The starting design is an 84-residue minibinder of three helices, modelled against the nucleotide-binding protein AM1_1863 from Acaryochloris marina. Its first and third helices form most of the interface.

Target sequence: MASTCSFDIVSDFEWQELVNAIDQANREIKARYDLKDTKTEIKLDPTEITISTDSEFTLDAVHNVLQTKAVKRKLSLKIFDYGIIESASGNRVRQAIKLQKGIDTELAKKISKLIRTDYKKVQASIQGEVVRVSSKSKDDLQQVMQDLKQEDWPVALQFTNYR

Starting design: SKTKTRLKYLERFYANNQFYAKEHRKGAAARRAAEAAGDKALAKAIAKALGLYGPDDDSDEEMDELYAEILKELKSLIRYYRRQ

Predicted complex (target, then binder):
Amino acid sequence: MASTCSFDIVSDFEWQELVNAIDQANREIKARYDLKDTKTEIKLDPTEITISTDSEFTLDAVHNVLQTKAVKRKLSLKIFDYGIIESASGNRVRQAIKLQKGIDTELAKKISKLIRTDYKKVQASIQGEVVRVSSKSKDDLQQVMQDLKQEDWPVALQFTNYR
Amino acid sequence: SKTKTRLKYLERFYANNQFYAKEHRKGAAARRAAEAAGDKALAKAIAKALGLYGPDDDSDEEMDELYAEILKELKSLIRYYRRQ
């Protein structure tokens, strides 16, 4: 009769869209009169973005440019984990921004607890950086998904691998 | 702590993006007024000051939607870390 249904909770983003957002941000920085002479650089590496610029004041503007380009490309701002702003030579500033991908164990436990607390017939399994949610009730799975979308999480969640 | 540092940056981003959204709306209104008055040179100068020249030419509505989404996600993060 009813077979077990499932979906996965993941946290990911489209890498090429981030590349494109960074390209657009760097192009705006080179064109804006207030930014073009600040020697500002946004560098993208596999796990982090590094911003180098001439002041914390300029860094505020650079953050705005990055954030607007990311959202324009449908990226969540939750992919960015901003590190401490560091002083560099010549009164410049530097900041590393870690790219958040996957669901760590602490967050996975919070998600699982929410599901188990509110849905006794729904199972949540932590599988590496993914949380698998299963139940015989499709209606419960759909409601779990809606509840998770309504909650505030520190990373962008996606729901995939429907079975 | 990392949570306090994250909140400090997120609240700063929220305030800055509110400011930028307001400045954009003011500039867009001034540009439209110049266009309605037939002052194409002033309208073009305002568009340049807003950073609307170059390969990307977002409408006022697109920018309003972008800032609304930015503020929504920042508020979600602020709510999360305030509960930690």

All structures and binding outcomes here are computed predictions, not measurements. Residues belong to the binder unless marked as the target's.

On helix 1, Tyr9 and Phe13 lie against target Tyr82, while Arg6 and Arg12 pair with acidic side chains. On helix 3, Leu66 and Ile70 cover target Val71, and Tyr80 rests on target Asp152, Trp153 and Pro154. Between these helices, Lys48 meets target Tyr33 and the loop residue Asp58 pairs with target Lys72.

## Step 1: Helix 3 and other sites

Tyr20Lys, Asp56Pro, Glu73Gln and Leu77Met: predicted binding holds about steady against the start, which remains the current lead. Gln73 keeps the glutamate's hydrogen bonds to target Ser76 and the backbone of target Leu77, so charge appears unnecessary here. Met77 trades target Pro154 for target Leu77. Lys20 loses the ring's contact with target Asn64 and brings positive charge near target Arg32.

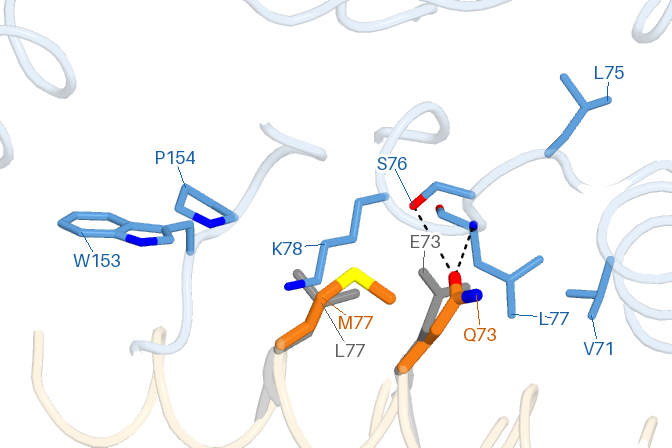
Glu73Gln and Leu77Met near target Ser76, Leu77, Lys78 and Pro154, with old side chains gray, new ones orange and target residues blue. These views use one predicted model apiece and draw its polar contacts as dashes; the discussion ignores those that don't recur across predictions.

## Step 2: The loop and helix 3

The predicted outcome of Asp56Pro, Asp58Ser, Ile70Val and Lys72Glu is essentially no change. Ser58 hydrogen-bonds to target Lys72, and Asp57 takes over the salt bridge, which may compensate. The smaller Val70 loses target Thr68 but still reaches the nonpolar target Val71 and Leu77. Binder position 72 makes no lasting contact with either charge.

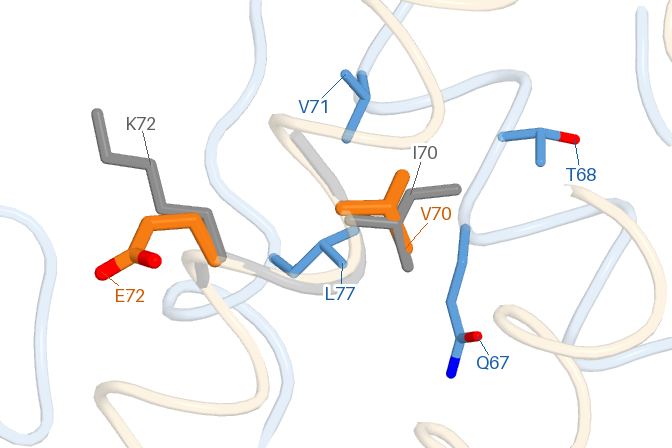
Ile70Val and Lys72Glu, with target Thr68, Val71 and Leu77.

## Step 3: Positions 13, 56 and 72

With Phe13Gln, Asp56Ala and Lys72Glu, the binder is predicted to bind about as strongly as the current lead. Gln13 gives up target His63, stays against target Tyr82 and hydrogen-bonds to target Gln67. A polar side chain of sufficient length can apparently stand in for the ring. Ala56 and Glu72 stay clear of the target.

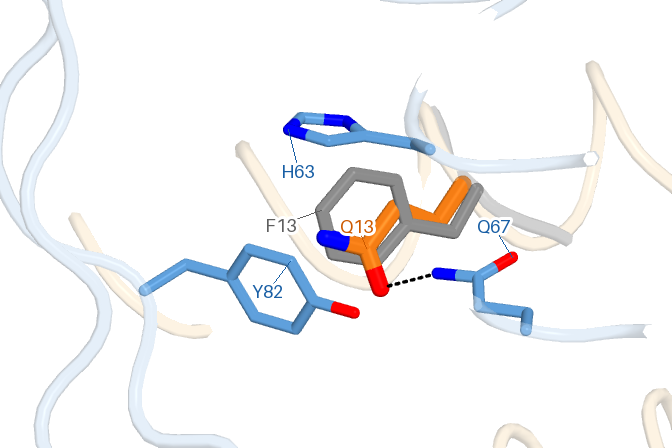
Phe13Gln beside target His63, Gln67 and Tyr82.

## Step 4: Nonpolar replacements

Following Ala21Ile, Lys48Ala, Tyr67Leu and Tyr80Phe, the binder is expected to hold about as tightly as the current lead. Phe80 lacks the hydroxyl that bonded to target Lys110 but still covers target Asp152, Trp153 and Pro154, suggesting that this bond is dispensable. Ala48 loses target Tyr33, Leu67 only grazes target Thr68, and Ile21 lies outside the interface.

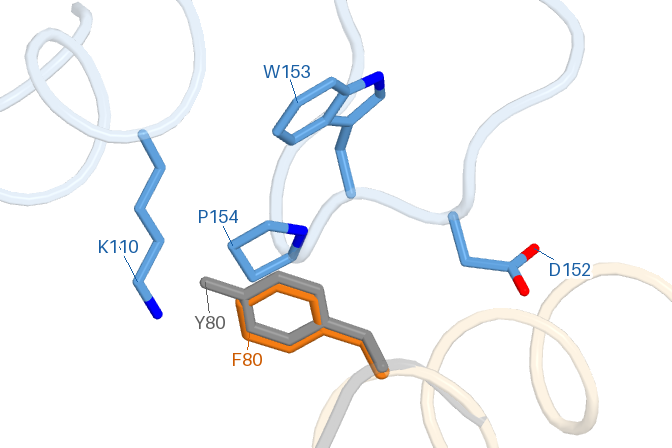
Tyr80Phe beside target Lys110, Asp152, Trp153 and Pro154.

## Step 5: Exchanging tyrosines

If we introduce Tyr9Val, Tyr67Asn, Leu77Asp and Gln84Tyr, we see roughly steady predicted binding. Val9 loses the tyrosine's contacts with target Tyr82, Ile84 and Ile85, Asn67 leaves target Thr68, and Asp77 leaves target Pro154. Tyr84 leans on target Lys110 in place of a hydrogen bond. New contacts from Asn16 and Tyr20 to target Asp60 may offset these losses.

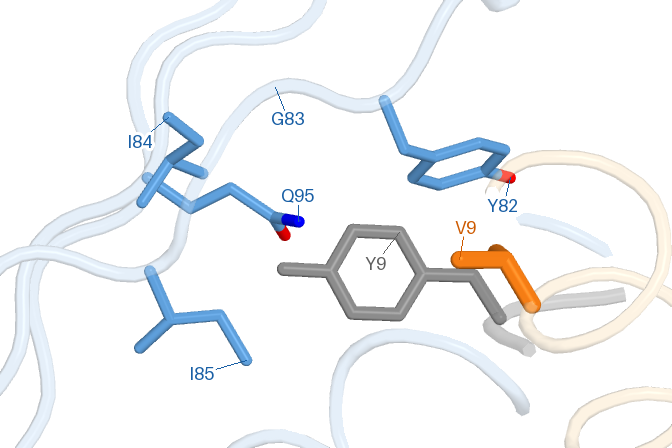
Tyr9Val, with target Tyr82, Ile84 and Ile85.

## Step 6: Redistributing aromatic rings

Phe13Ala, Asn17Phe and Tyr80Gln seem to diminish predicted affinity slightly. Ala13 cannot reach target His63 or Tyr82, and Phe17 replaces hydrogen bonds to target Asn64 and Gln67 with simple packing. Gln80 loses target Lys110 but bonds to target Asp152. The helix 1 changes are plausible causes, though none is isolated.

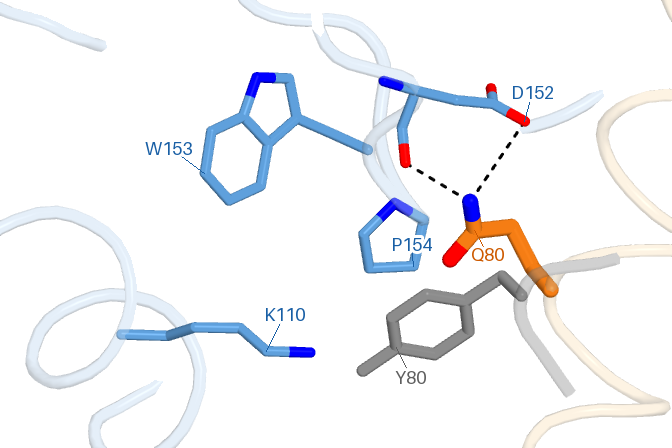
Tyr80Gln beside target Lys110, Asp152, Trp153 and Pro154.

## Step 7: A glycine in helix 2

Gly51Gln: predicted binding improves slightly, and this design becomes the current lead. Glycine made no lasting contact, and glutamine only brushes target Arg32, so the contacts explain little. Glutamine favors a helix more than glycine does and may steady helix 2.

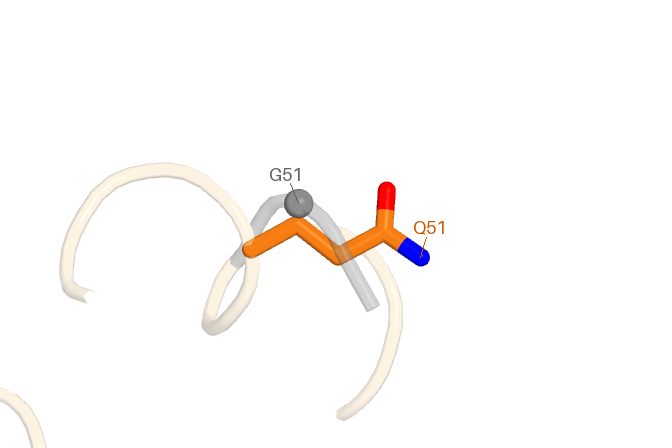
Gly51Gln, with no target residue near enough to be drawn.

## Step 8: Both long faces

The predicted outcome of Phe13Ala, Gln18Glu, Tyr67Leu and Tyr80Gln is a large loss. Ala13 again leaves target His63 and Tyr82, while Leu67 gives up target Thr68 and a hydrogen bond to target Asn64. Gln80 behaves as in step 6, and Glu18 makes no lasting contact. Removing several rings together may thin the interface too much.

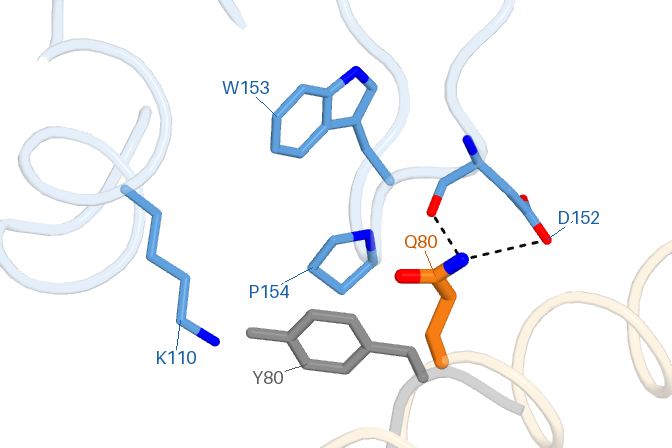
Tyr80Gln, with target Lys110 and Asp152 to Pro154.

## Step 9: Positions 52, 58 and 80

With Leu52Ser, Asp58Asn and Tyr80Trp, the binder is predicted to bind about as strongly as the current lead. The broader Trp80 extends to target Leu107 but loses the hydrogen bond to target Lys110. Ser52 bonds to target Glu28, and Asn58 turns the salt bridge with target Lys72 into a hydrogen bond. Gains and losses may cancel.

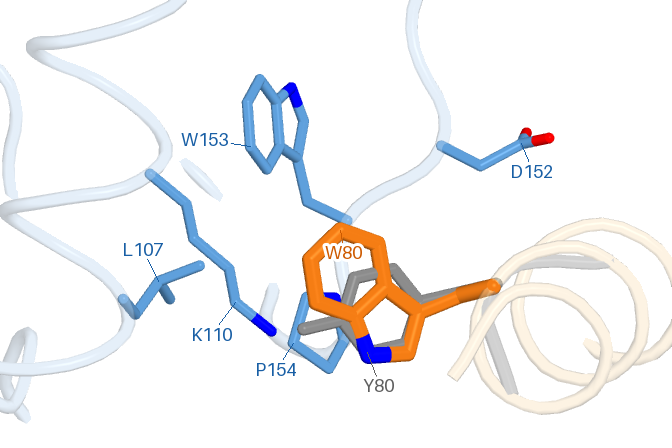
Tyr80Trp among target Leu107, Lys110, Asp152, Trp153 and Pro154.

## Step 10: Changing side-chain sizes

Following Tyr9Asn, Tyr20Thr and Leu66Phe, the binder is expected to bind far less tightly. It cannot be placed reliably, so its new contacts are unknown. Previously, Tyr9 lay along the target strand around Ile84, Tyr20 met target Asn64, and Leu66 fitted against target Thr68, Val71 and Lys72. Lost aromatic surface or crowding by Phe66 could contribute.

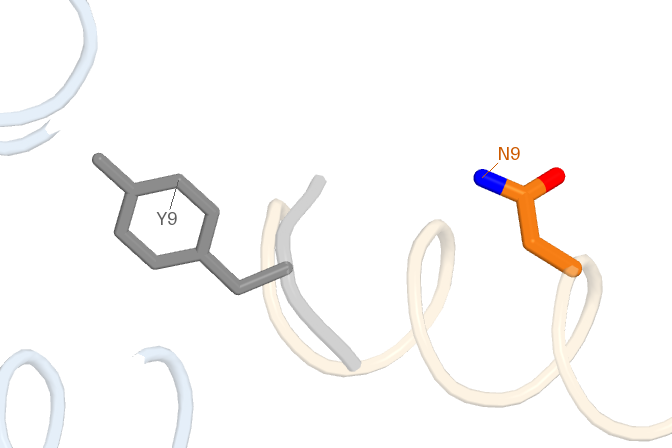
Tyr9Asn, with the old binder overlaid on the new pose and no target residue near enough to be drawn.

## Step 11: The loop and position 15

If we introduce Ala15Lys, Pro55Ser and Asp58Tyr, we see tighter predicted binding, and all three join the current lead. Ser55 gives up proline's contact with target Thr68, and both it and Tyr58 hydrogen-bond to target Lys69. Tyr58 also lies against target Lys72, whose salt bridge passes to Glu62. This arrangement plausibly suits lysines, which offer a nonpolar stem and a charged tip. Lys15 stays off the target, though its share of the effect cannot be separated.

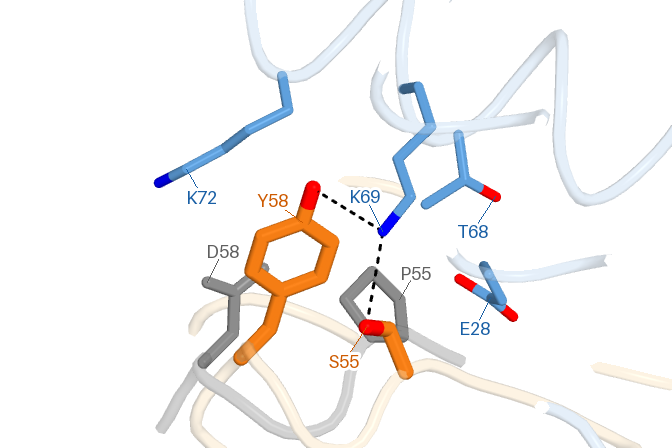
Asp58Tyr and Pro55Ser near target Glu28, Thr68, Lys69 and Lys72.

## Step 12: A charge at position 52

Leu52Arg seems to leave predicted affinity intact and is not carried forward. Like leucine, arginine lies against target Tyr33 and Asp34, and it adds a hydrogen bond to that tyrosine. Lys48 meanwhile loses the same ring, which may cancel any benefit.

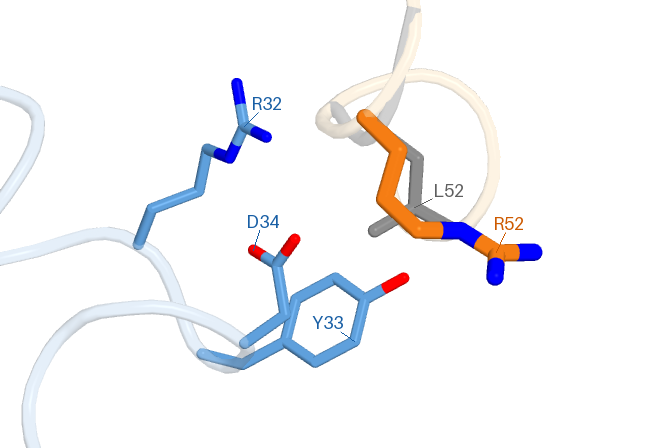
Leu52Arg beside target Arg32, Tyr33 and Asp34.

## Step 13: Helix 1 and position 76

Arg6Tyr, Tyr9Asn, Asn16Lys and Ser76Glu: predicted binding deteriorates against the current lead. Tyr6 forfeits the salt bridge to target Asp81, and Asn9 loses nearly all contact with the target strand. Lys16 pairs with target Asp60 and Glu76 with target Lys78, but Glu76 also approaches the negative target Asp152. Since Val9 was tolerated in step 5, losing the ring at position 9 is unlikely to be the whole explanation.

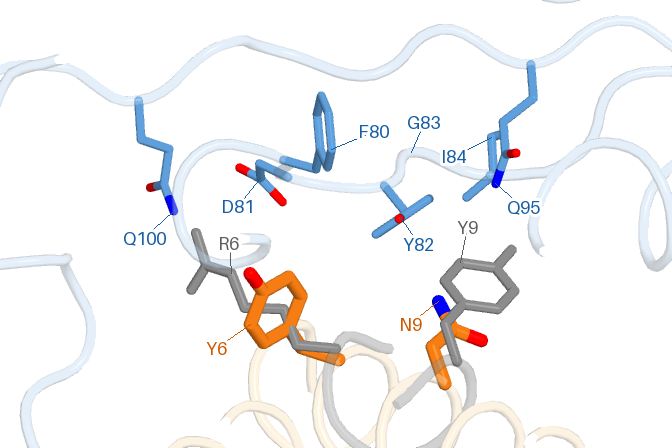
Tyr9Asn and Arg6Tyr near target Asp81, Tyr82 and Ile84.

## Step 14: Hydrogen-bonding positions

The predicted outcome of Ser55Glu, Glu73His and Ser76Tyr is a loss. Glu55 drops the hydrogen bond to target Lys69, and Tyr76 drops those to target Lys78 and Asp152. His73 keeps the backbone bond to target Leu77 but no longer bonds to target Ser76. The combined loss of polar contacts is a likely cause.

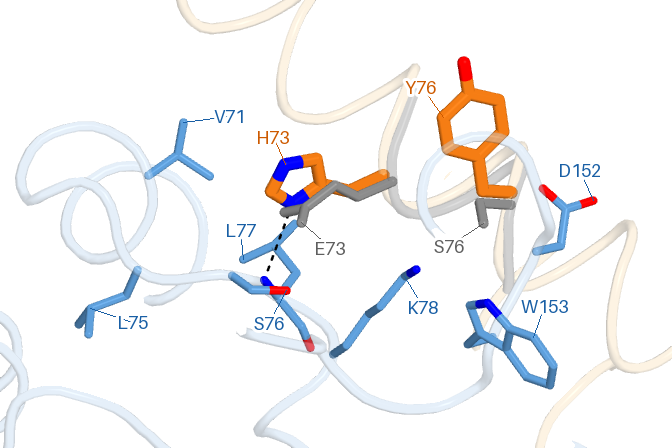
Glu73His and Ser76Tyr near target Ser76, Leu77, Lys78 and Asp152.

## Step 15: Positions 48, 58 and 76

With Lys48Tyr, Tyr58Gln and Ser76Tyr, the binder is predicted to bind about as strongly as the current lead. Tyr48 still meets target Tyr33, and Gln58 stays against target Lys72 without bonding to target Lys69. Tyr76 again sheds the serine's hydrogen bonds, which suggests that the loss in step 14 involves position 55 or 73.

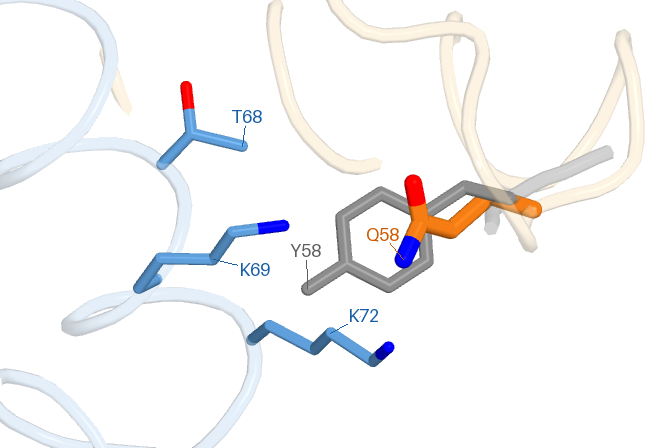
Tyr58Gln beside target Thr68, Lys69 and Lys72.

## Step 16: Position 80 alone

Following Tyr80Gln, the binder is expected to hold about as tightly as the current lead, which keeps its tyrosine. Glutamine still covers target Asp152, Trp153 and Pro154, and bonds to the backbone of target Asp152 instead of to target Lys110. This shifts suspicion for steps 6 and 8 toward their other shared substitution, Phe13Ala, although the backgrounds differ.

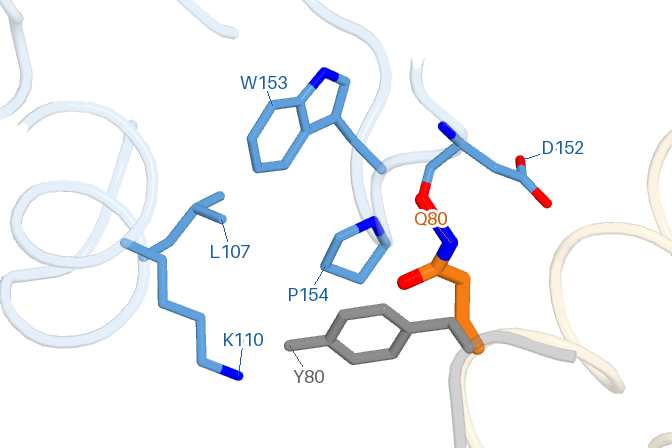
Tyr80Gln among target Leu107, Lys110, Asp152, Trp153 and Pro154.

## Step 17: Helices 2 and 3

If we introduce Ala49Glu, Leu52Arg, Leu66Ile and Leu77Met, we see slightly tighter predicted binding, and all four are kept. Glu49 hydrogen-bonds to target Tyr33, which alanine only grazed, and Arg52 stays against that ring. Ile66 adds target Thr68 to the leucine's contacts, while Met77 again trades target Pro154 for target Leu77. Leu52Arg was neutral alone, so the gain probably involves the others or their combination.

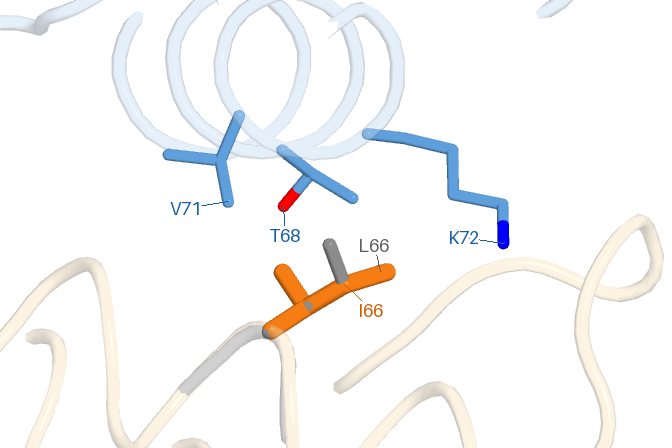
Leu66Ile beside target Thr68, Val71 and Lys72.

## What the target asks of a binder

The design from step 17 is the best overall, with predicted binding far better than the start's. It carries Gly51Gln from step 7, Ala15Lys, Pro55Ser and Asp58Tyr from step 11, and Ala49Glu, Leu52Arg, Leu66Ile and Leu77Met.

Final design: SKTKTRLKYLERFYKNNQFYAKEHRKGAAARRAAEAAGDKALAKAIAKELQRYGSDDYSDEEMDEIYAEILKELKSMIRYYRRQ

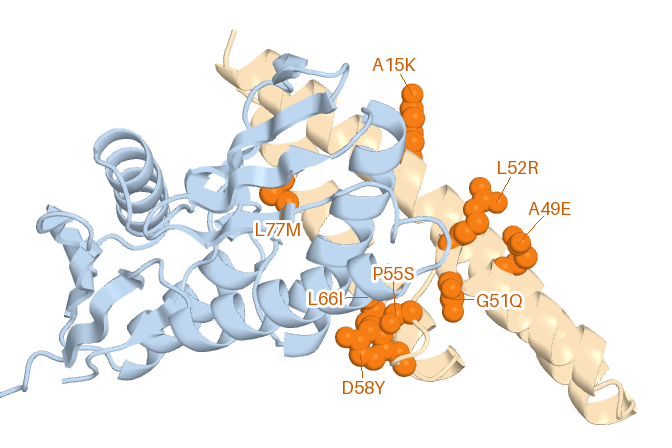
The final complex, with the target pale blue, the binder pale orange and side chains that differ from the start as orange spheres.

The predictions favor keeping helices 1 and 3 seated while helix 2 and the following loop engage more of the target. On helix 1, the favored design pairs Arg6 and Arg12 with target carboxylates, lays Tyr9 along the strand, and has a side chain at 13 long enough to reach target Tyr82. On helix 3, it places aliphatic residues at 66 and 70 over target Val71 and a hydrogen-bond acceptor at 73. Position 80 accepts an aromatic ring or glutamine.

Between those helices, the predictions favor long polar side chains at 49, 51 and 52 around target Arg32 and Tyr33. They also favor Ser55 with Tyr58 beside target Lys69 and Lys72, though most of these preferences come from grouped substitutions. With the same caution, they argue against alanine at 13, asparagine at 9, and removing several interface rings or polar contacts at once.